Substitutions in a minibinder against a Vampirovibrio pentapeptide repeat protein

The starting design was an 82-residue helical minibinder, modelled against a surface formed mostly by loops on a pentapeptide repeat-containing protein from Vampirovibrio. All structures were predicted, and every binding outcome was inferred from them rather than measured.

Target sequence: MADSHALNLIQEERYLEFNNYVDNAGGVVDLTGAHLRAYDLRKFKLQKADLSGAYLRSADLRSLDLSLARLDGASMKEAKVSGVLFPRYLSAQEIQLSLTFGTRLRADLQLMSLE

Starting design: QSLSREERLDRGLRLAIRMYDRYIQGSLSREEIAEKARRRLSPEDRQLLADYYREKEASRESLSPEDREILEAVKFLLEALQ

A model of the two together, with the target as the first chain:
């Protein structure tokens, strides 16, 4: 159910247009299930993106602030993640498993229960 | 501004993977991919990919499945550029 326009802008590397588009939507963008293998995502505003179930194998995410993004169900085998701020509902162990083996990220319900 | 040889190769391999995925998905034709690749890959970049392909093809039977996928993507891109 990804926003096909937003996804196309990423695939065409049109980050200025993407960022303006996202700014006009209050920072939110639907990238659920997006196929983003091997894309350099560093110039795209993804802070509040819904990347649930996205395929991020070998994607370059370095230094992105994803703390407000949704990443449950995404997989990121061999992604570049140095300096990434991950959502706090993802344990370091889940992140490491996904980076190493490509497992789908699972939310830690205990970390989410303090609403 | 000045990328190392290894960084140039990495960028080329990533481009090959992305273009091959889009070709398989049917979102870009071979001709569209060739045009995009010509704009992004210098002759030096293409030579690096060709050298990579030649080296890895010589040892294809010892490659991991993942490396074989990359090799096929590189082959596709180089053929599209011919």
């Amino acid at each position: 159910m990804a926003d096909s326009h937003a996804l196309n802008l990423i695939q065409e590397e049109r980050y200025l247009e993407f960022n303006n588009y996202v700014d006009n939507a209050g920072g939110v963008v639907d990238l659920t299930g997006a196929h983003l293998r091997a894309y350099d995502l560093r110039k795209f505003k993804l802070q509040k993106a819904d990347l649930s179930g996205a395929y991020l194998r070998s994607a370059d995410l370095r230094s992105l602030d994803l703390s407000l993004a949704r990443l449950d169900g995404a997989s990121m085998k061999e992604a570049k993640v140095s300096g990434v701020l991950f959502p706090r509902y993802l344990s370091a162990q889940e992140i490491q498993l996904s980076l190493t083996f490509g497992t789908r990220l699972r939310a830690d319900l205990q970390l989410m229960s303090l609403e | 501004q000045s990328l190392s040889r290894e960084e140039r190769l990495d960028r080329g391999l990533r481009l090959a993977i992305r273009m091959y995925d889009r070709y398989i998905q049917g979102s870009l034709s071979r001709e569209e991919i060739a045009e995009k690749a010509r704009r992004r890959l210098s002759p030096e970049d293409r030579q690096l990919l060709a050298d990579y392909y030649r080296e890895k093809e010589a040892s294809r039977e010892s490659l991991s499945p993942e490396d074989r996928e990359i090799l096929e993507a590189v082959k596709f891109l180089l053929e599209a550029l011919q």

Binder helix 1 lay across the site, presenting Asp10, Arg14, Ile17, Arg18 and Arg22. From binder helix 2, Lys36 and Arg40 paired with target Glu12 and Glu13, while Glu66 and Glu69 on helix 4 paired with target Arg57 and Arg37, respectively. Below, residues belong to the binder unless marked as the target's.

Round 1. Arg22→Thr replaced a helix 1 residue that rested against target Gln11 and formed a salt bridge with target Glu12. Predicted affinity was much lower than for the starting design. Thr22 made no lasting contact, probably because it lacked the reach and charge to engage the glutamate.

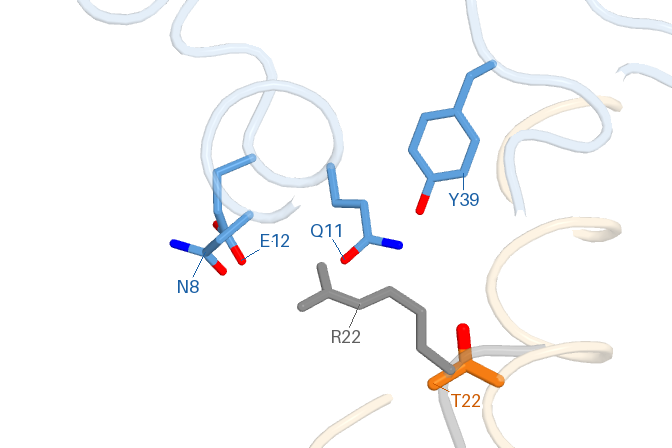
Arg22→Thr, with the old side chain in gray, the new one in orange and target Asn8, Gln11, Glu12 and Tyr39 in blue. Dashes in these pictures mark polar contacts in a single prediction; only those that persist from model to model count as bonds in the text.

Round 2. Arg14→Ile changed a helix 1 residue that lay against target Ala38 and hydrogen-bonded to the backbone of target Ser58, close to the like charge of target Lys80. The variant was a far poorer predicted binder. It could not be placed reliably on the target. An isoleucine side chain cannot donate hydrogen bonds, a loss that may have outweighed any relief from repulsion.

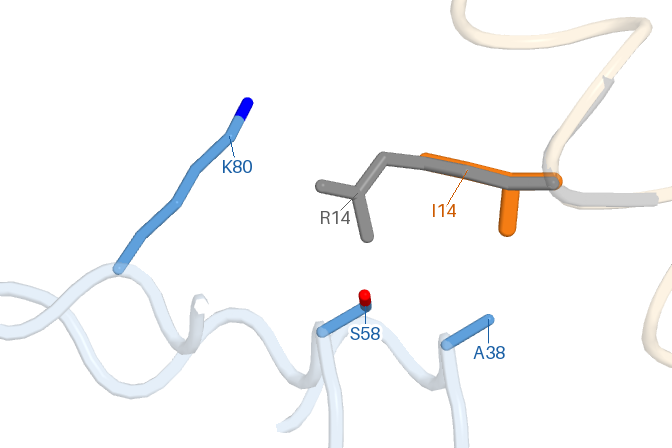
Arg14→Ile, overlaid on the earlier design's pose, with target Ala38, Ser58 and Lys80.

Round 3. Ile17→Ser altered the helix 1 side chain nestled against target Arg37 and Ala38. The substitution was computed to be strongly unfavorable. No dependable binding arrangement emerged, suggesting that a small polar residue could not replace isoleucine's nonpolar bulk.

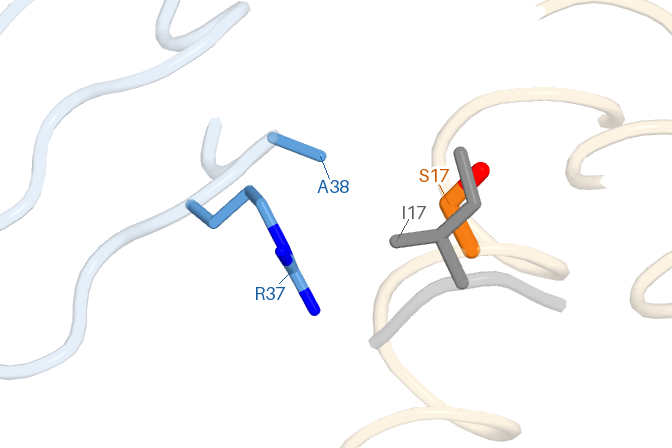
Ile17→Ser beside target Arg37 and Ala38.

Round 4. Arg22→Ser exchanged the arginine that contacted target Gln11 and Glu12. This gave a much poorer predicted binder. Ser22 found no stable partner, and Arg14 no longer rested on target Ala38. As with threonine, a short, neutral side chain apparently could not span the gap.

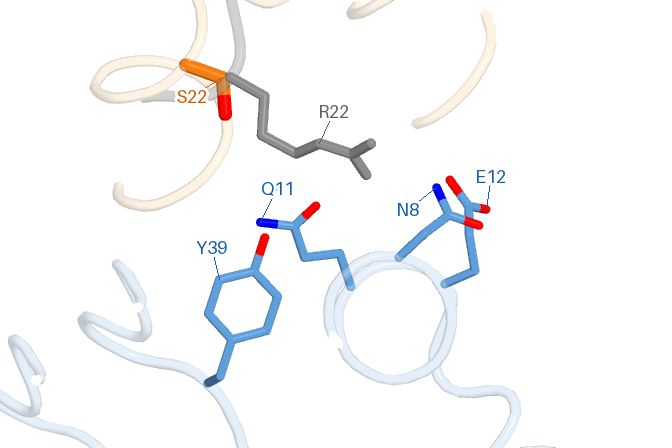
Arg22→Ser with target Asn8, Gln11, Glu12 and Tyr39.

Round 5. Arg14→His/Arg40→Ala/Glu66→Gln involved three helices. Arg14 had contacted target Ala38 and Ser58, while Arg40 and Glu66 had formed salt bridges with target Glu13 and Arg57. Together, the substitutions were computed to be highly unfavorable. His14 and Gln66 still leaned on target Ala38 and Arg57, but Ala40 made no steady contact, and the bridges from Asp10 to target Lys80 and from Arg18 to target Glu13 disappeared. New contacts from Asp21 to target Arg37 and from Gln25 to target His35 evidently did not compensate. The lost charge pairs probably mattered, although no single substitution could be blamed.

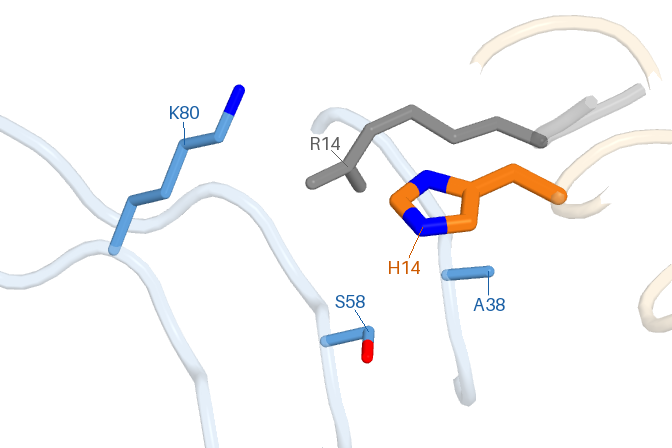
Arg14→His with target Ala38, Ser58 and Lys80.

Round 6. Gln25→Leu replaced a helix 1 residue that only grazed target His35. The variant was a better predicted binder and became the current lead. Leu25 settled against the histidine, while Asp21, one turn away, gained packing and a hydrogen bond with that ring and a salt bridge with target Arg37. Leucine's nonpolar surface may have seated this end of the helix more firmly.

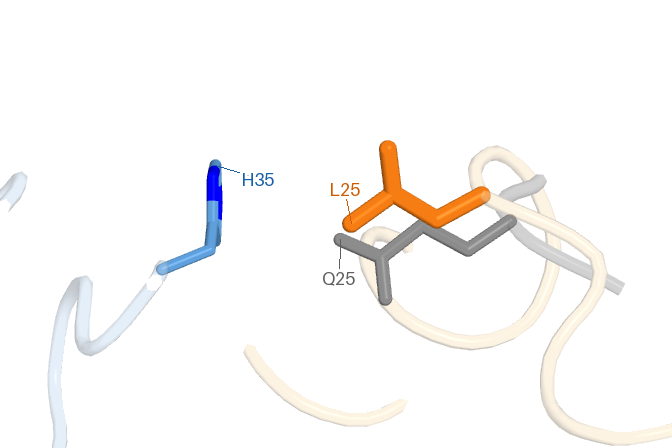
Gln25→Leu beside target His35.

Round 7. Asp21→Gln changed the helix 1 aspartate that now engaged target His35 and Arg37. Predicted affinity was far lower than for the current lead. Gln21 only brushed both partners, although Arg14 and Arg22 gained hydrogen bonds to the backbones of target Ala38 and Gln11. A longer, neutral side chain probably fitted less well, and it could not form the salt bridge.

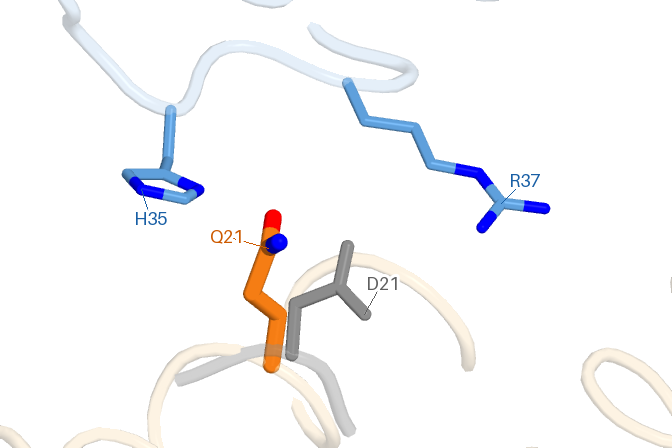
Asp21→Gln with target His35 and Arg37.

Round 8. Asp21→Glu lengthened the acidic partner of target His35 and Arg37 by one methylene group. The substitution was computed to be unfavorable, though less so than glutamine. Glu21 made only marginal contact with either residue, while Glu66 gained a salt bridge with target Arg57. Keeping the charge appeared to help, but aspartate's shorter reach seemed important too.

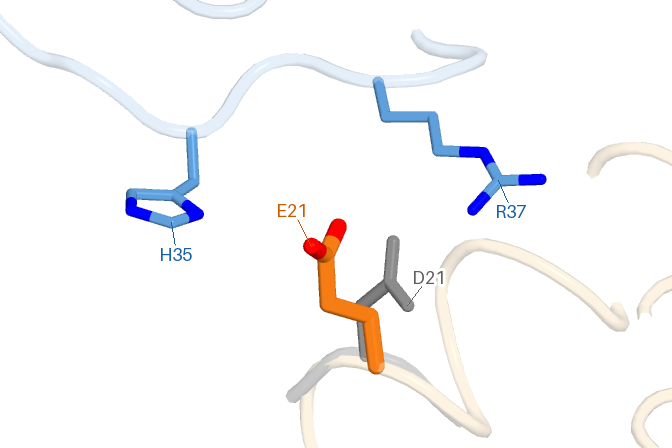
Asp21→Glu beside target His35 and Arg37.

Round 9. Asp21→Ala removed the carboxylate that linked target His35 and Arg37. The result was a far poorer predicted binder. Its position on the target was uncertain, consistent with the carboxylate acting as an anchor.

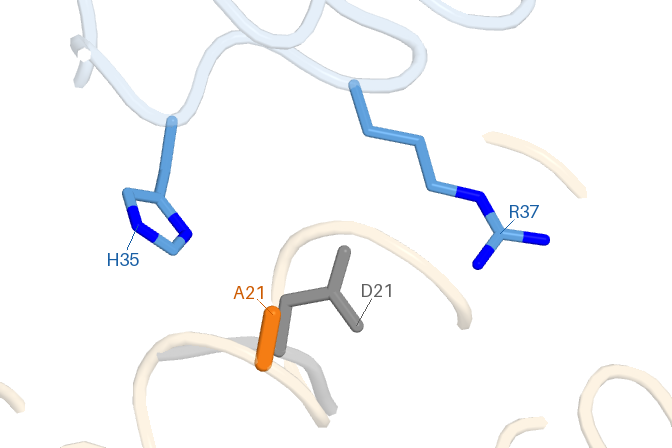
Asp21→Ala with target His35 and Arg37.

Round 10. Asp21→Ser put a hydroxyl in place of the charged group that contacted target His35 and Arg37. Predicted affinity was much lower. Ser21 held neither partner, implying that small size and polarity alone were insufficient here.

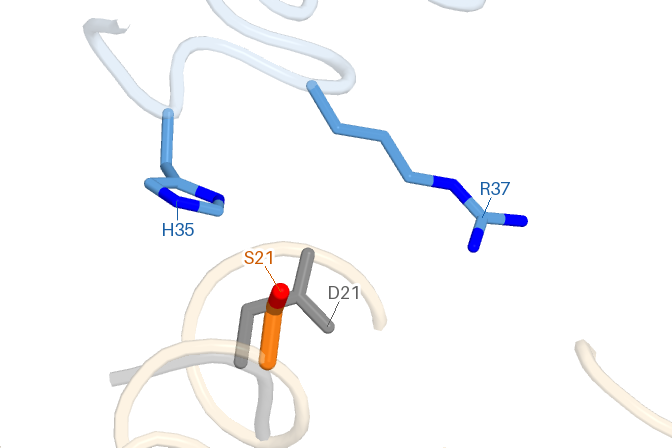
Asp21→Ser near target His35 and Arg37.

Round 11. Arg18→Tyr replaced a helix 1 residue that formed a salt bridge with target Glu13, hydrogen-bonded to the backbone of target Ala38, and lay against target Ala38 and Tyr39. The substitution was computed to be very unfavorable. The complex could not be modelled with confidence. Tyrosine offered a surface for packing but presumably could not reproduce arginine's combination of charge and hydrogen bonding.

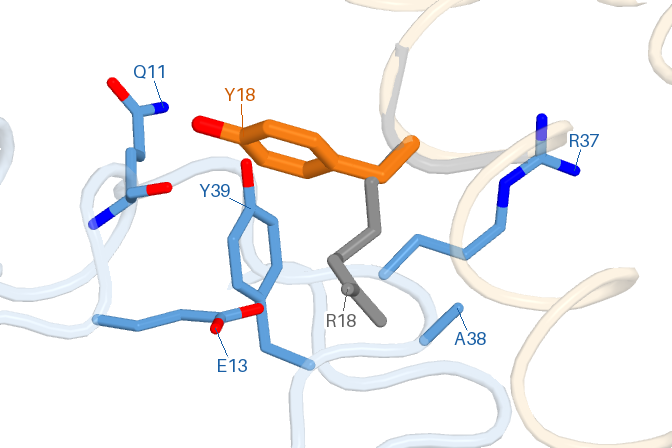
Arg18→Tyr, overlaid on the earlier design's pose, with target Gln11, Glu13, Arg37, Ala38 and Tyr39.

Round 12. Arg14→Gln/Asp21→Lys/Lys36→Arg changed, in order, the partners of target Ala38 and Ser58, target His35 and Arg37, and target Glu12. The combination was a much poorer predicted binder. No reliable arrangement was found. Lys21 may have repelled target Arg37, but its effect could not be separated from those of the other substitutions.

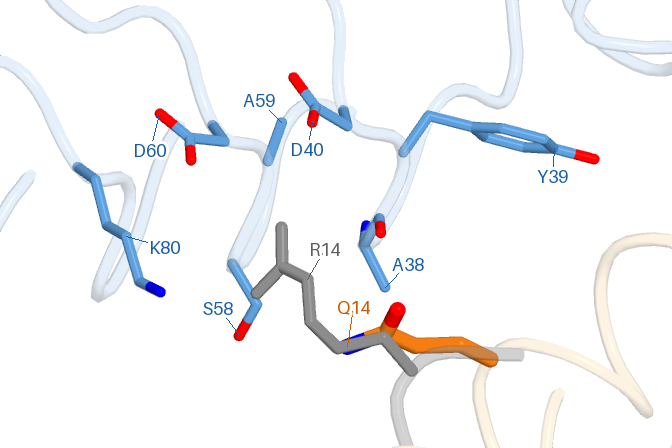
Arg14→Gln amid target residues including Ala38, Ser58, Asp60 and Lys80.

Round 13. Arg18→Trp placed an indole where arginine had contacted target Glu13, Ala38 and Tyr39. Predicted affinity was far lower. As with tyrosine, the binder's placement was uncertain, suggesting that aromatic bulk could not stand in for a flexible, positively charged side chain.

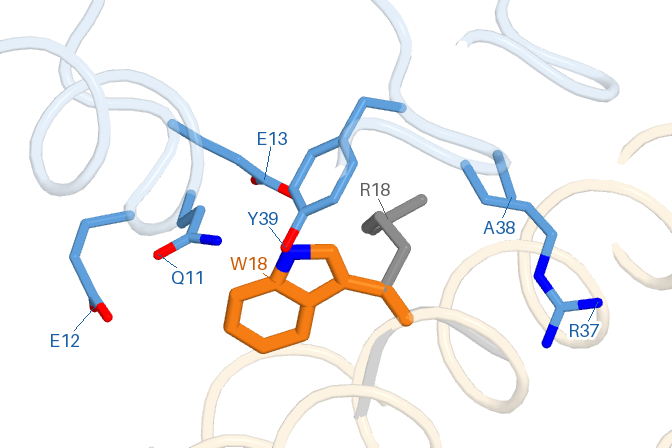
Arg18→Trp, overlaid on the earlier design's pose, with target residues including Glu13, Ala38 and Tyr39.

Round 14. Ser27→Glu altered a residue in the loop after helix 1 that had no regular target contact. The substitution was computed to be favorable and joined Leu25 in the current lead. Glu27 lightly touched target Gln11, and Arg22 gained a hydrogen bond to the same residue. The longer, acidic side chain may have helped organize this polar edge of the interface.

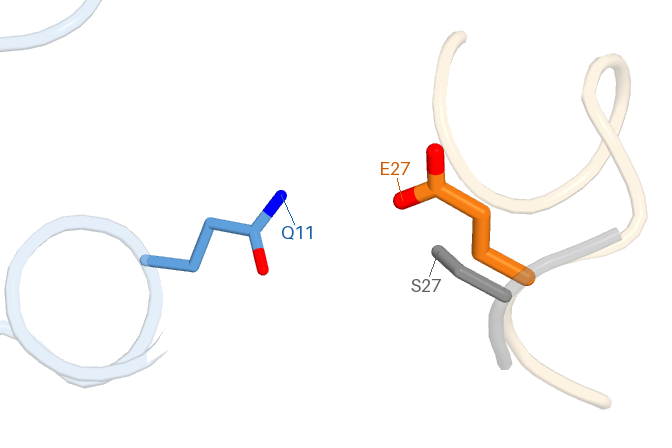
Ser27→Glu beside target Gln11.

Round 15. Asp21→Ala, now made with Glu27 present, again removed the side chain bonded to target His35 and Arg37. The variant was a far poorer predicted binder than the current lead. Ala21 made no persistent contact, and the added interactions at target Gln11 apparently could not offset the missing carboxylate.

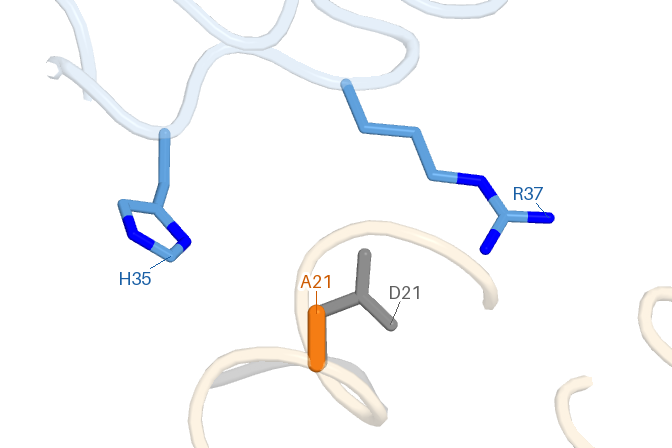
Asp21→Ala near target His35 and Arg37.

Round 16. Leu25→Met/Glu27→Asn/Glu69→Gln replaced the leucine against target His35, the glutamate near target Gln11, and a helix 4 glutamate that bridged target Arg37 and Arg57. Predicted affinity was much lower. Met25 stayed against the histidine, but Asn27 lost contact and Gln69 only skimmed the arginines. Asp21 also lost its interactions with target His35 and Arg37, whereas Arg22 gained a hydrogen bond to the backbone of target Gln11 and Glu66 came to rest on target Arg57. Weaker charge pairing with the target arginines was a plausible cause, though none of the substitutions was tested alone.

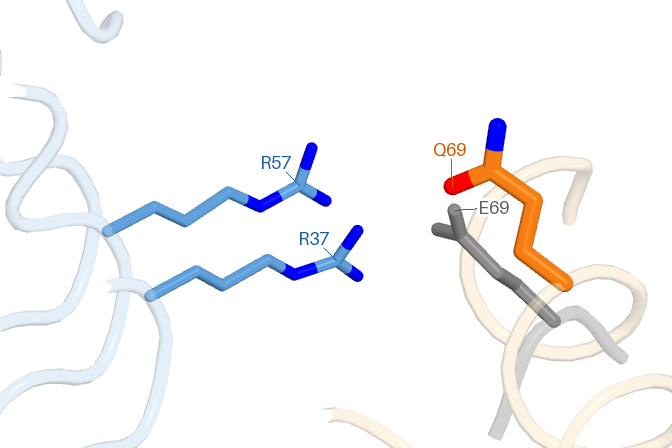
Glu69→Gln with target Arg37 and Arg57.

Round 17. Ser4→Thr/Tyr20→Gln/Arg30→Leu changed residues in the N-terminal loop, helix 1 and helix 2, none of which steadily touched the target. Predicted affinity was higher, and all three were carried into the current lead. The new residues also lacked stable target contacts, but Arg14 gained a hydrogen bond to the backbone of target Ala38. The effect may have been indirect, and the contacts did not reveal which substitution was responsible.

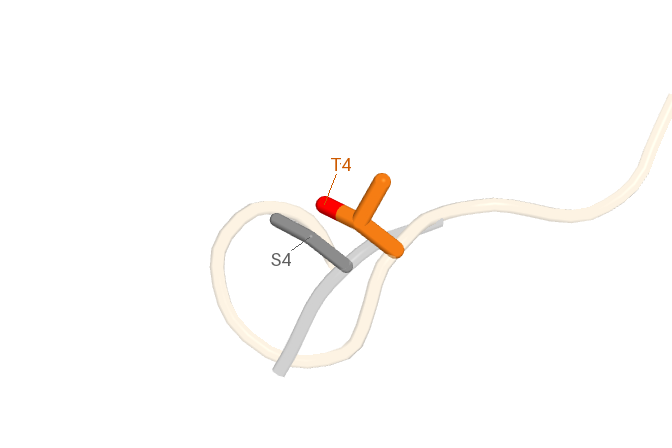
Ser4→Thr, with no target residue near enough to be drawn.

Round 18. Arg14→Gly removed a side chain that rested on target Ala38 and now hydrogen-bonded to the backbones of both target Ala38 and Ser58. The substitution was computed to be strongly unfavorable. Gly14 scarcely reached the alanine. The lost bonds and packing were the likely cause, perhaps compounded by glycine's tendency to loosen helices.

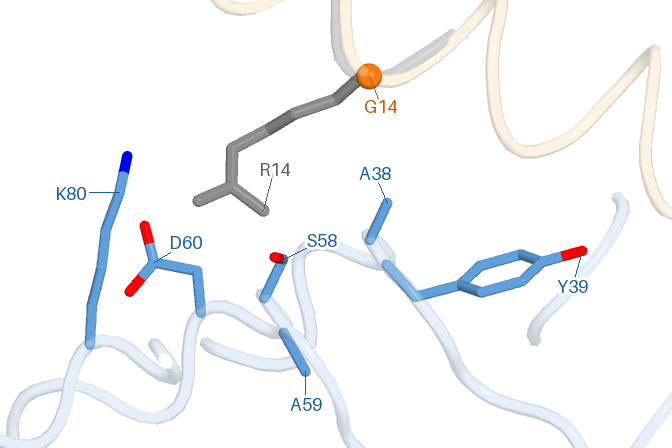
Arg14→Gly with target Ala38, Tyr39, Ser58, Ala59, Asp60 and Lys80.

Round 19. Arg14→Phe put an aromatic ring in place of the arginine bonded to target Ala38 and Ser58. This produced a much poorer predicted binder. Phe14 still lay against target Ala38 but made neither backbone hydrogen bond, suggesting that packing alone was not enough at this position.

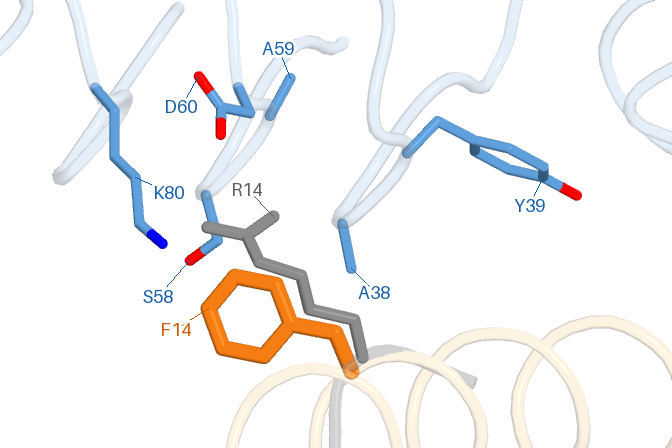
Arg14→Phe with target Ala38, Tyr39, Ser58, Ala59, Asp60 and Lys80.

The best design came from round 17 and carried Ser4→Thr/Tyr20→Gln/Gln25→Leu/Ser27→Glu/Arg30→Leu. It was a far better predicted binder than the starting design, and its interface was modelled with confidence.

Final design: QSLTREERLDRGLRLAIRMQDRYILGELSLEEIAEKARRRLSPEDRQLLADYYREKEASRESLSPEDREILEAVKFLLEALQ

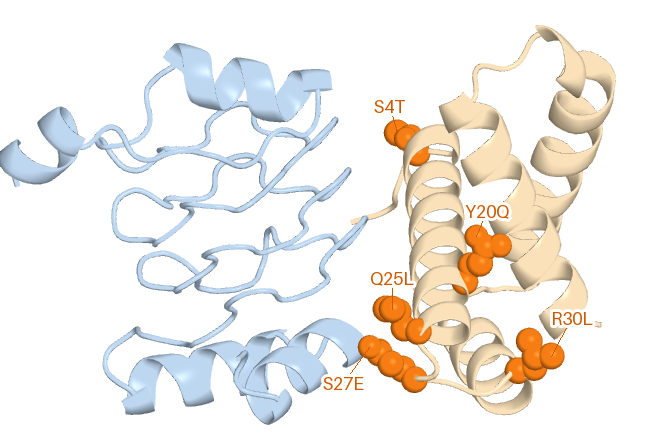
The final complex, with the target in pale blue, the binder in pale orange and the side chains that differ from the start as orange spheres.

Overall, the predictions favored an interface carried by binder helix 1, with arginine at three positions: Arg14 for the backbones of target Ala38 and Ser58, Arg18 for target Glu13, Ala38 and Tyr39, and Arg22 for target Gln11 and Glu12. They favored nonpolar side chains at Ile17, against target Arg37 and Ala38, and at Leu25, against target His35. Between these, the short, acidic Asp21 engaged both target His35 and Arg37 as no tested replacement did.

Around this core, the final model paired Asp10 with target Lys80, Lys36 with target Glu12, Arg40 with target Glu12 and Glu13, Glu66 with target Lys77, and Glu69 with target Arg37 and Arg57, although these were not tested individually. At the edge, the predictions favored Glu27, which ended up hydrogen-bonded to target Gln11. They weighed against shortening the helix 1 arginines, trading Arg14 or Arg18 for hydrophobic or aromatic bulk, making position 17 small and polar, and lengthening or neutralizing Asp21.